Engineer: Here is a starting design, an 87-residue minibinder against an MmcQ/YjbR family DNA-binding protein from Betaproteobacteria.

Target: MLSRSAARKILLALPDTSEGAHMGHPDFRVGNRIFASLAPGKKPVAVVKLSAANQTALLTMDPDAYSLNGWSRMGWTNVHLDKTTPTRFRTLAQESWSAVASAPRRA

Starting design: SQEFKDEAEDIMIVWGTYETAGLPLETREKIADLMLEMFTEEKLKQDAEELLEEFVKELETKKGVEVSKELREKIRKQIEYLKKQLQ

A model of the two together, with the target as the first chain:
């Protein structure tokens, strides 16, 4: 089980990460691009961007801890923090951070 | 601009994840797809209420999604927020 507060600390520990919010939804950014967010309320849920292969594997192997949303065909994946560990979440956060940080918008 | 497209997409992803969480997955996917299609820099220059009406009409008539008063208001707020980011 991973608390929302612990997940926030894991996200903020990544290099060049800033925390913001829009419309009341906390978001975490690298290079001004969102790579993760945390749900409001009691239930600790995060959203991170995963590769299609990793997303499929995690949904298959642990459907209680991972679920789909409207943007999941783009890699965005719900992580049920109460069903995961700090070690696992750190890995997922790093993957999302890396995918977003390495995608510059230069022509 | 690509900077606006990136920012708008990021905002819509976070919004869609949490503000539509009570809806069936297929419905959430339809909303997400239509937002990507319609909430472009060009369309967001339109009047906010005009864009909202166009979006809701498309969602109801072509995607078969019933738009509640609560969902309509959430979409209006998203349009207003995205328009603010456009300036």
């Amino acid at each position: 089980m991973l608390s929302r507060s612990a997940a926030r600390k894991i996200l903020l520990a990544l290099p060049d990460t800033s925390e913001g919010a829009h419309m009341g939804h906390p978001d975490f950014r690298v290079g001004n691009r969102i790579f993760a967010s945390l749900a409001p309320g009691k239930k600790p849920v995060a959203v991170v961007k995963l590769s299609a292969a990793n997303q499929t594997a995690l949904l298959t192997m642990d459907p209680d801890a991972y679920s789909l949303n409207g943007w999941s065909r783009m890699g965005w994946t719900n992580v049920h923090l109460d069903k995961t560990t700090p070690t696992r979440f750190r890995t997922l956060a790093q993957e999302s951070w890396s995918a977003v940080a390495s995608a510059p918008r230069r022509a | 601009s690509q900077e606006f497209k990136d920012e708008a997409e990021d905002i819509m992803i976070v919004w869609g994840t949490y503000e539509t969480a009570g809806l069936p997955l297929e419905t959430r996917e339809k909303i997400a797809d239509l937002m990507l299609e319609m909430f472009t820099e060009e369309k967001l220059k339109q009047d906010a209420e005009e864009l909202l009406e166009e979006f809701v009409k498309e969602l109801e008539t072509k995607k078969g999604v019933e738009v509640s008063k609560e969902l309509r208001e959430k979409i209006r707020k998203q349009i207003e927020y995205l328009k603010k980011q456009l300036q």

How does it sit?

Analyst: Its first helix lies along the target's strands, with acidic residues near target Arg33 and nonpolar ones against target His22, Val47 and Trp71. Its second helix covers the target stretch from Leu68 to Arg73, and its fifth reaches target His22 and Met23. All structures and outcomes here come from interface predictions, not from measurements.

Engineer: What does I13T/L25E do?

Analyst: Binder Ile13 rests against target Trp71 and Trp76, and binder Leu25 against target Leu68 and Asn69. The step is computed to be unfavorable, so the starting design stays. Thr13 still meets both tryptophans, but Glu25 loses target Leu68. Polar side chains probably suit these greasy surfaces less well.

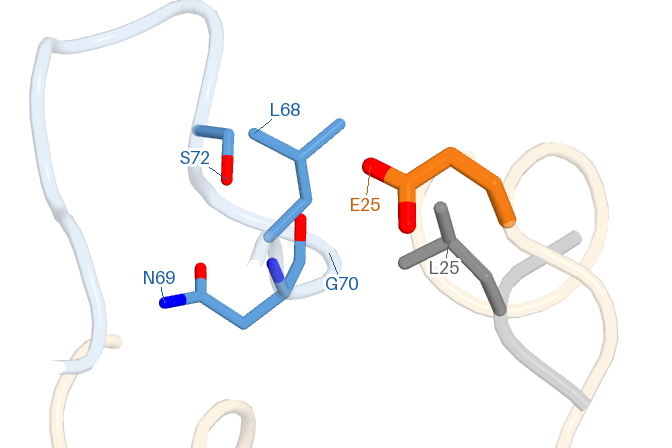
L25E near target Leu68, Asn69 and Gly70, with the old side chain gray, the new one orange and target residues blue. Only one of the repeated predictions is pictured each time, with dashes for its possible hydrogen bonds; a bond that most other predictions lack is treated as absent in the text.

Engineer: And D10Q/E29H?

Analyst: Binder Asp10 forms a salt bridge with target Arg33 and a hydrogen bond to the target's Ile34 backbone, while binder Glu29 lies against target Gly70 and Arg73. The pair is predicted to diminish binding and is dropped. Gln10 hydrogen-bonds to target His22, Arg29 and Asn32, and His29 to target Asn69 and Ser72, but these bonds may not make up for the aspartate's lost ones.

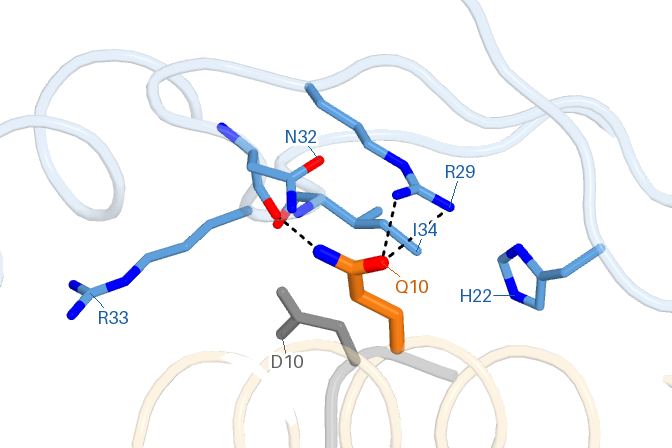
D10Q among target His22, Arg29, Asn32, Arg33 and Ile34.

Engineer: What about Y18H/E29F?

Analyst: Binder Tyr18 hydrogen-bonds to target Ser37 and touches target His25, Leu38, Ala39 and Val47; binder Glu29 sits as before. This step is expected to enhance affinity, giving a new best design so far. His18 keeps a bond to Ser37 and adds one to the target's Leu38 backbone. Phe29 covers target Gly70 and Arg73, bonding to the latter through its backbone. Either a better polar fit or the new aromatic surface could be responsible.

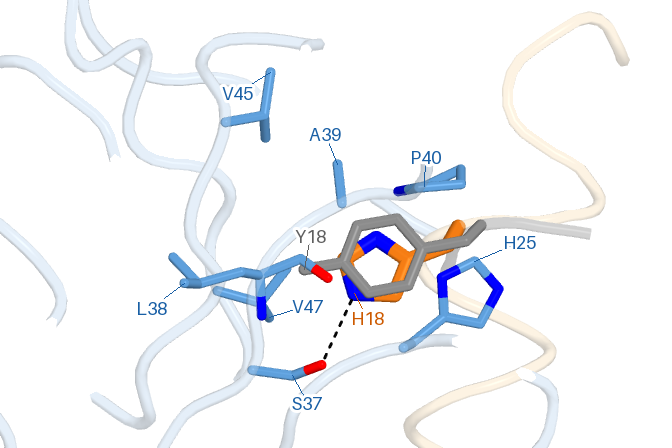
Y18H beside target His25, Ser37, Leu38, Ala39 and Val47.

Engineer: How does M12P/L36F fare on that design?

Analyst: Binder Met12 and Leu36 both touch target Trp71, and the Met12 backbone hydrogen-bonds to it. The substitutions are predicted to diminish binding sharply and are discarded. No reliable bound arrangement emerges, so there are no contacts to interpret. Proline lacks the amide hydrogen a helix uses and may distort the first helix, though the larger Phe36 could contribute.

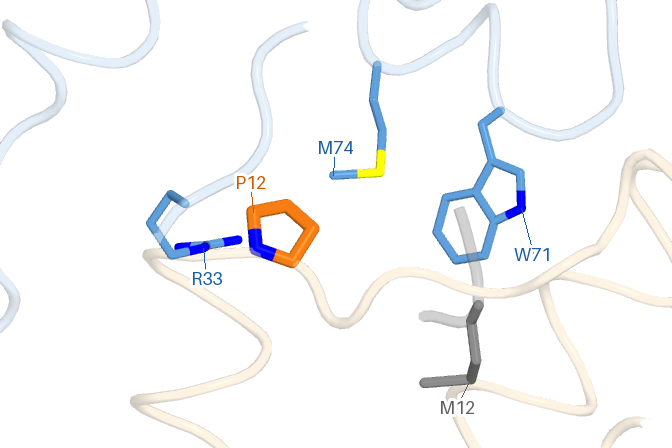
M12P laid onto the earlier design's pose, near target Arg33, Trp71 and Met74.

Engineer: What happens with R28I/D33P?

Analyst: Binder Arg28 only grazes target Leu68, Asn69 and Gly70, while binder Asp33 pairs with target Arg73. This is computed to be strongly unfavorable and is not kept. Again the binder cannot be placed with confidence. The likely causes are a proline within the second helix and removal of the charge facing Arg73.

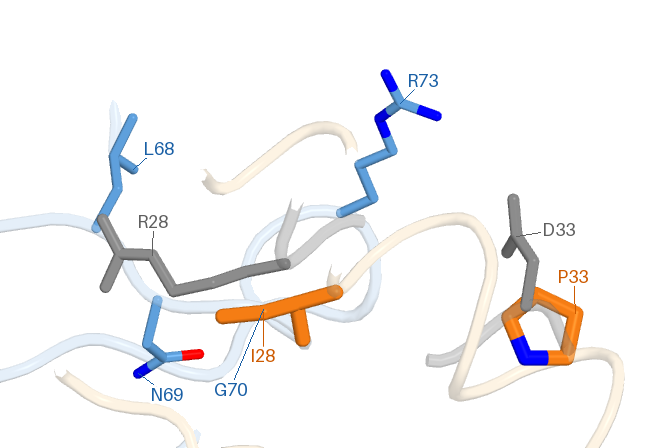
R28I/D33P with target Leu68, Asn69, Gly70 and Arg73.

Engineer: And E7R/R28Q?

Analyst: Binder Glu7 only brushes target His22 in this design, and binder Arg28 has its loose contact with the target loop. The step is predicted to boost binding and becomes the best design so far. Arg7 finds no stable partner, whereas Gln28 hydrogen-bonds to the backbone of target Gly70. That bond is a plausible reason, although the substitutions are not separated.

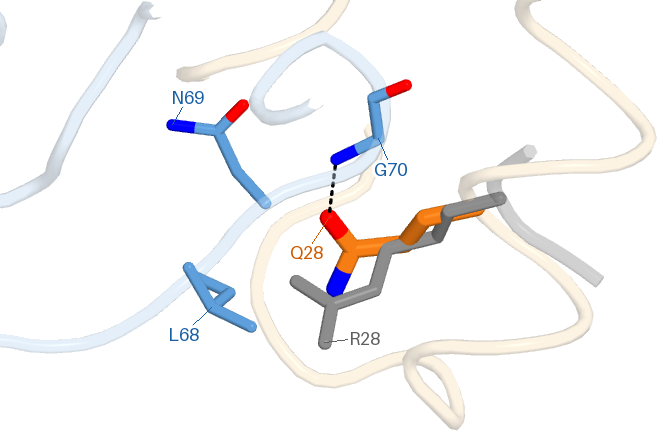
R28Q next to target Leu68, Asn69 and Gly70.

Engineer: What does I11V/I13V give?

Analyst: Binder Ile11 touches target His22, and binder Ile13 sits among target Ile34, Trp71 and Trp76. Predicted binding is essentially unchanged, so the isoleucines stay. The valines keep the same partners, suggesting that slightly smaller nonpolar side chains suffice.

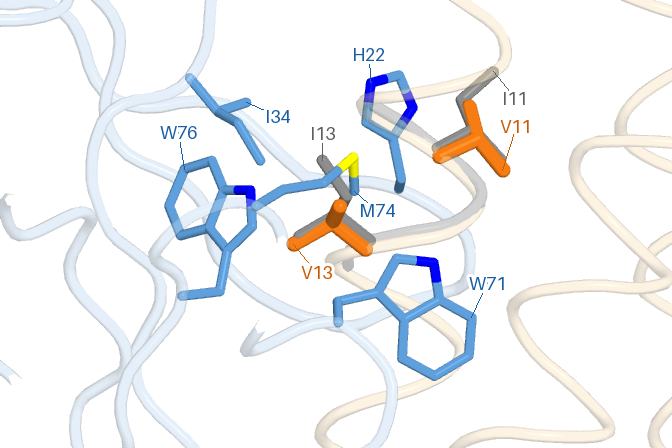
I11V/I13V with target His22, Ile34, Trp71 and Trp76.

Engineer: How about D6E/M12L?

Analyst: Binder Asp6 forms salt bridges with target Arg33 and Arg106, and binder Met12 leans on target Trp71. The step is computed to be neutral and is not adopted. Glu6 keeps the Arg33 bridge but not the other, and Leu12 hardly reaches Trp71. Retaining the charge beside Arg33 may be enough.

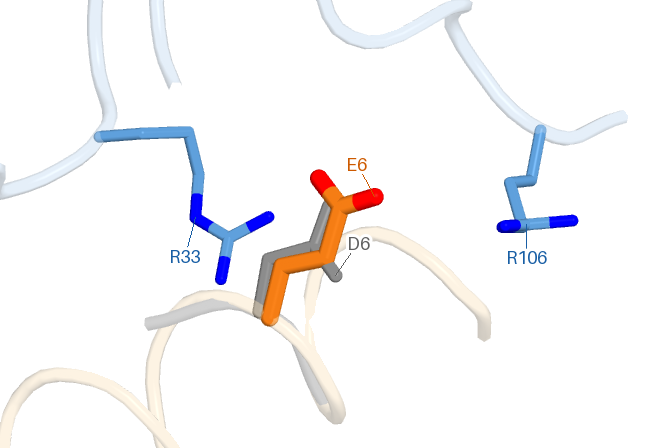
D6E near target Arg33 and Arg106.

Engineer: And L25I/A32F?

Analyst: Binder Leu25 contacts target Leu68 and Asn69, and binder Ala32 contacts target Gly70 and Trp71. These substitutions are expected to reduce affinity, so neither is kept. Both new residues retain those partners, and the contacts offer no clear explanation. Phenylalanine may crowd the loop, or the beta-branched isoleucine may suit the helix less well.

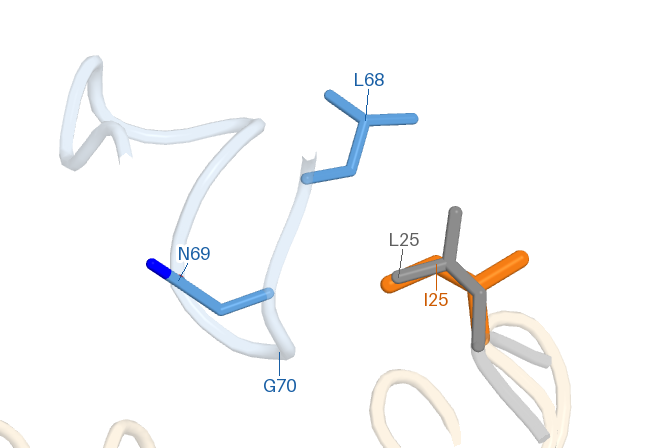
L25I beside target Leu68, Asn69 and Gly70.

Engineer: What comes of E9F/D10G?

Analyst: Binder Glu9 and Asp10 both pair with target Arg33; Glu9 also touches target Met74, and Asp10 bonds to target Ile34. The step is computed to be unfavorable and is set aside. Phe9 lies against target Met74 and Arg106, while Gly10 scarcely meets Ile34. Losing the salt bridges probably matters, and glycine may also loosen the helix.

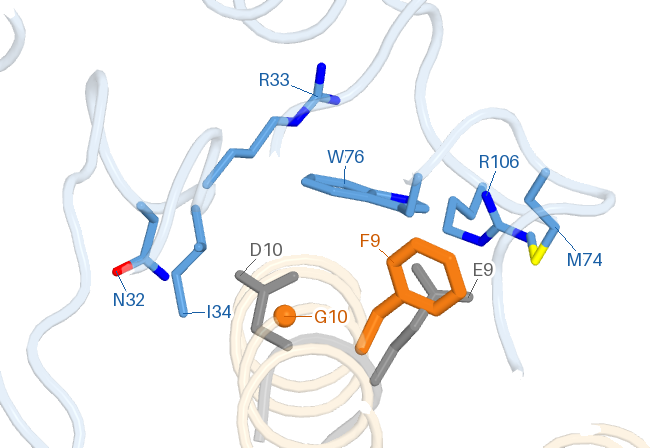
E9F/D10G with target Arg33, Ile34, Met74 and Arg106.

Engineer: What about Q28R/Q78L?

Analyst: Binder Gln28 bonds to the target's Gly70 backbone, and binder Gln78 rests on target Met23. The pair is predicted to diminish binding, so both glutamines remain. Arg28 only skims the target loop, and Leu78 makes little contact with Met23. This fits a useful role for the Gly70 bond, though the loss at Met23 could also count.

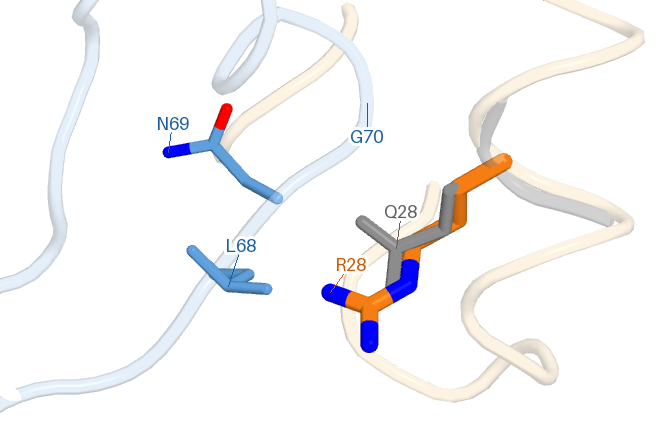
Q28R near target Leu68, Asn69 and Gly70.

Engineer: And T17V/A32S?

Analyst: Binder Thr17 touches target Val47 and Trp71, and binder Ala32 sits against target Gly70 and Trp71. The step is computed to be favorable and is carried forward as the best design so far. Val17 contacts target Val47 and Asn69, while Ser32 stays on Trp71 and hydrogen-bonds to the Gly70 backbone. Binder Met35 now reaches Trp71 too. A nonpolar partner for Val47 and a small hydrogen bond donor at the loop may both help.

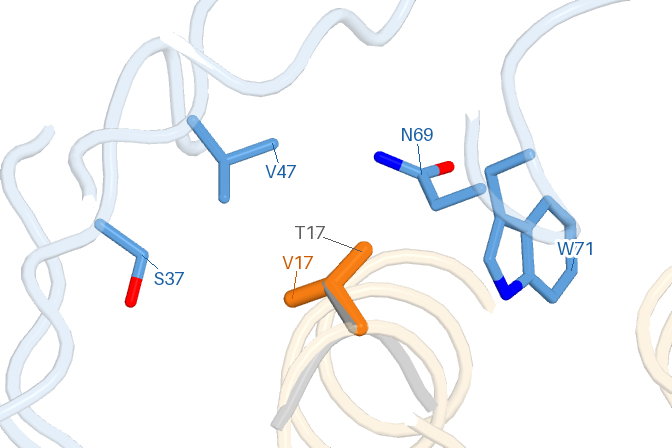
T17V among target Ser37, Val47, Asn69 and Trp71.

Engineer: How does D6N/D10G compare with that?

Analyst: Binder Asp6 and Asp10 both form salt bridges with target Arg33, and Asp10 holds the target's Ile34 backbone. The substitutions are expected to reduce affinity greatly and are dropped. Asn6 and Gly10 make only glancing contacts, and binder Glu9 loses its bridge as well. Leaving Arg33 without its acidic partners is the likely cost.

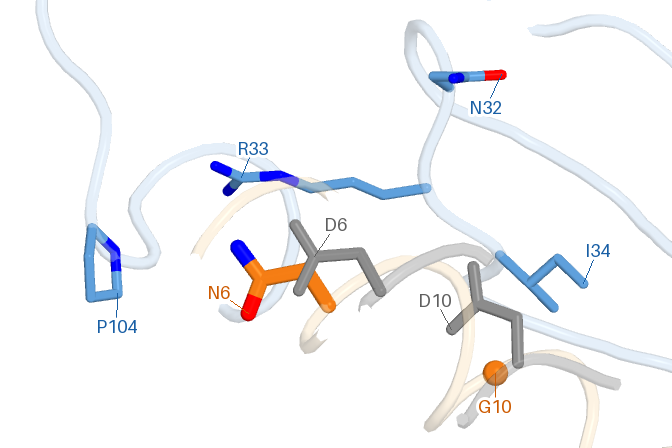
D6N/D10G with target Asn32, Arg33, Ile34 and Pro104.

Engineer: What does E9Y/Y81F do?

Analyst: Binder Glu9 pairs with target Arg33, while binder Tyr81 lies on target His22 and Met23 and hydrogen-bonds to the histidine. This is computed to be highly unfavorable, and the best design so far stands. Tyr9 has no lasting target contact, and Phe81 retains only Met23. The missing carboxylate, the missing hydroxyl or both could explain it.

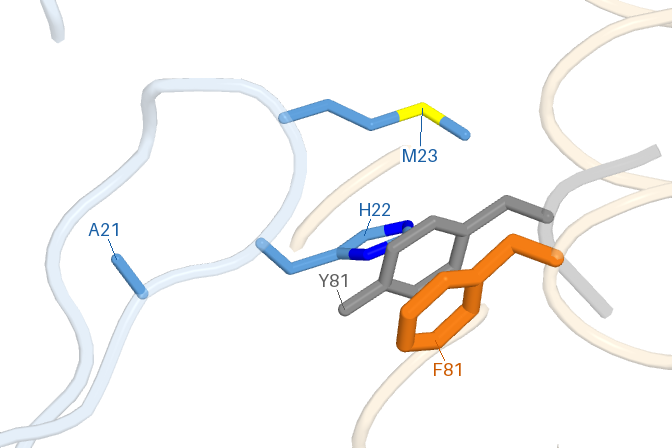
Y81F beside target Ala21, His22 and Met23.

Engineer: And D10W/L36W?

Analyst: Binder Asp10 engages target Arg33 and Ile34, and binder Leu36 touches target Trp71. The step is predicted to diminish binding severely and is not kept. Trp10 spreads over target Asn32, Arg33 and Ile34, and Trp36 over target Trp71 and Met74. However, the salt bridges to Arg33 vanish, including those from binder Asp6 and Glu9. Added bulk apparently cannot replace that charge pairing.

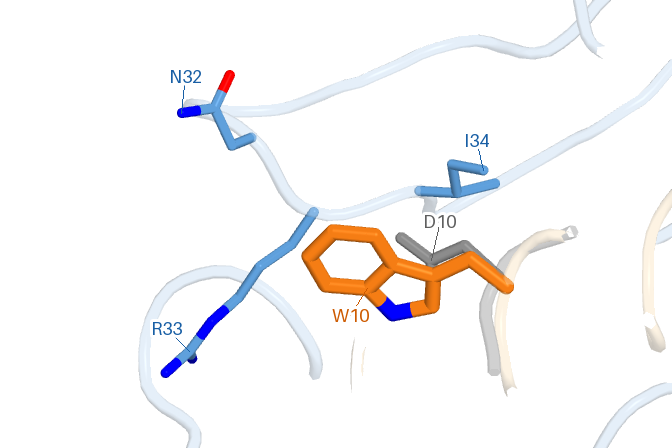
D10W against target Asn32, Arg33 and Ile34.

Engineer: What about D10M/S32H?

Analyst: Binder Asp10 has those same partners, and binder Ser32 bonds to target Gly70 while touching target Trp71. The pair is expected to reduce affinity and is left out. Met10 contacts target His22, Arg29 and Ile34, and His32 hydrogen-bonds to both Gly70 and Trp71. Binder positions 9 and 10 no longer pair with target Arg33, which probably outweighs the additions.

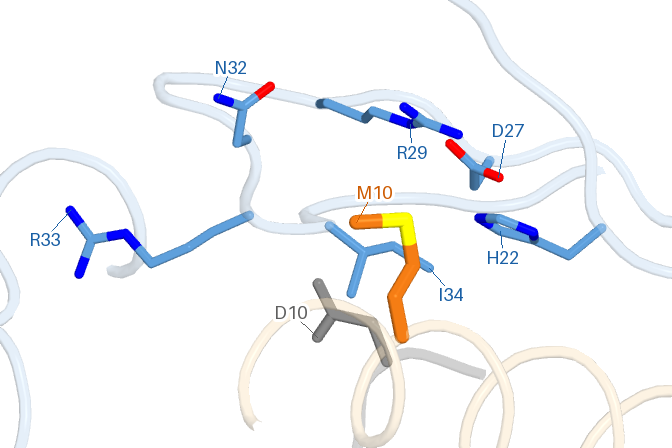
D10M among target His22, Arg29, Arg33 and Ile34.

Engineer: Which design comes out best overall?

Analyst: The one carrying E7R/T17V/Y18H/R28Q/E29F/A32S. Together these are predicted to boost binding greatly over the start, with a confidently modelled interface.

Final design: SQEFKDRAEDIMIVWGVHETAGLPLETQFKISDLMLEMFTEEKLKQDAEELLEEFVKELETKKGVEVSKELREKIRKQIEYLKKQLQ

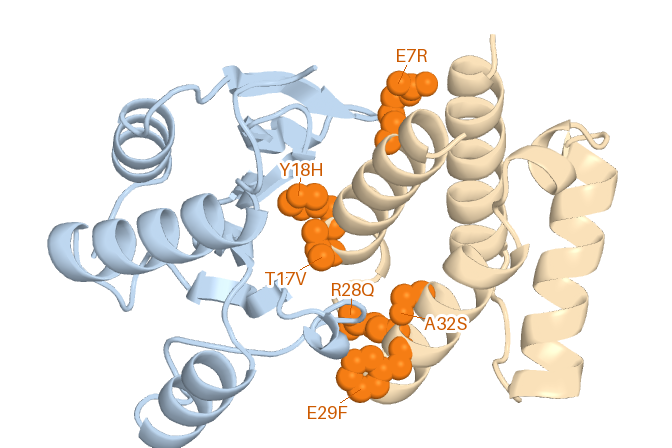
The whole final complex, with the target pale blue, the binder pale orange and side chains that differ from the start as orange spheres.

Engineer: So what does this target want from a binder?

Analyst: The predictions favor an acidic cluster at binder positions 6, 9 and 10 around target Arg33. Asp10 also bonds to the target's Ile34 backbone, and every step replacing it fares worse, while position 6 appears to accept either acid.

They also favor nonpolar side chains at binder positions 12, 13, 35 and 36 around target Trp71, valine at 17 against target Val47, and leucine at 25 against target Leu68. The backbone of target Gly70 suits hydrogen bond donors such as binder Gln28 and Ser32, with binder Phe29 and Asp33 meeting target Arg73. Elsewhere, binder His18 bonds to target Ser37, and binder Tyr81 to target His22.

Because the substitutions come in pairs, individual roles remain inferences. Still, the predictions favor avoiding proline within the contacting helices, polar replacements at binder positions 13 and 25, and any trade of the acids facing target Arg33 for hydrophobic bulk.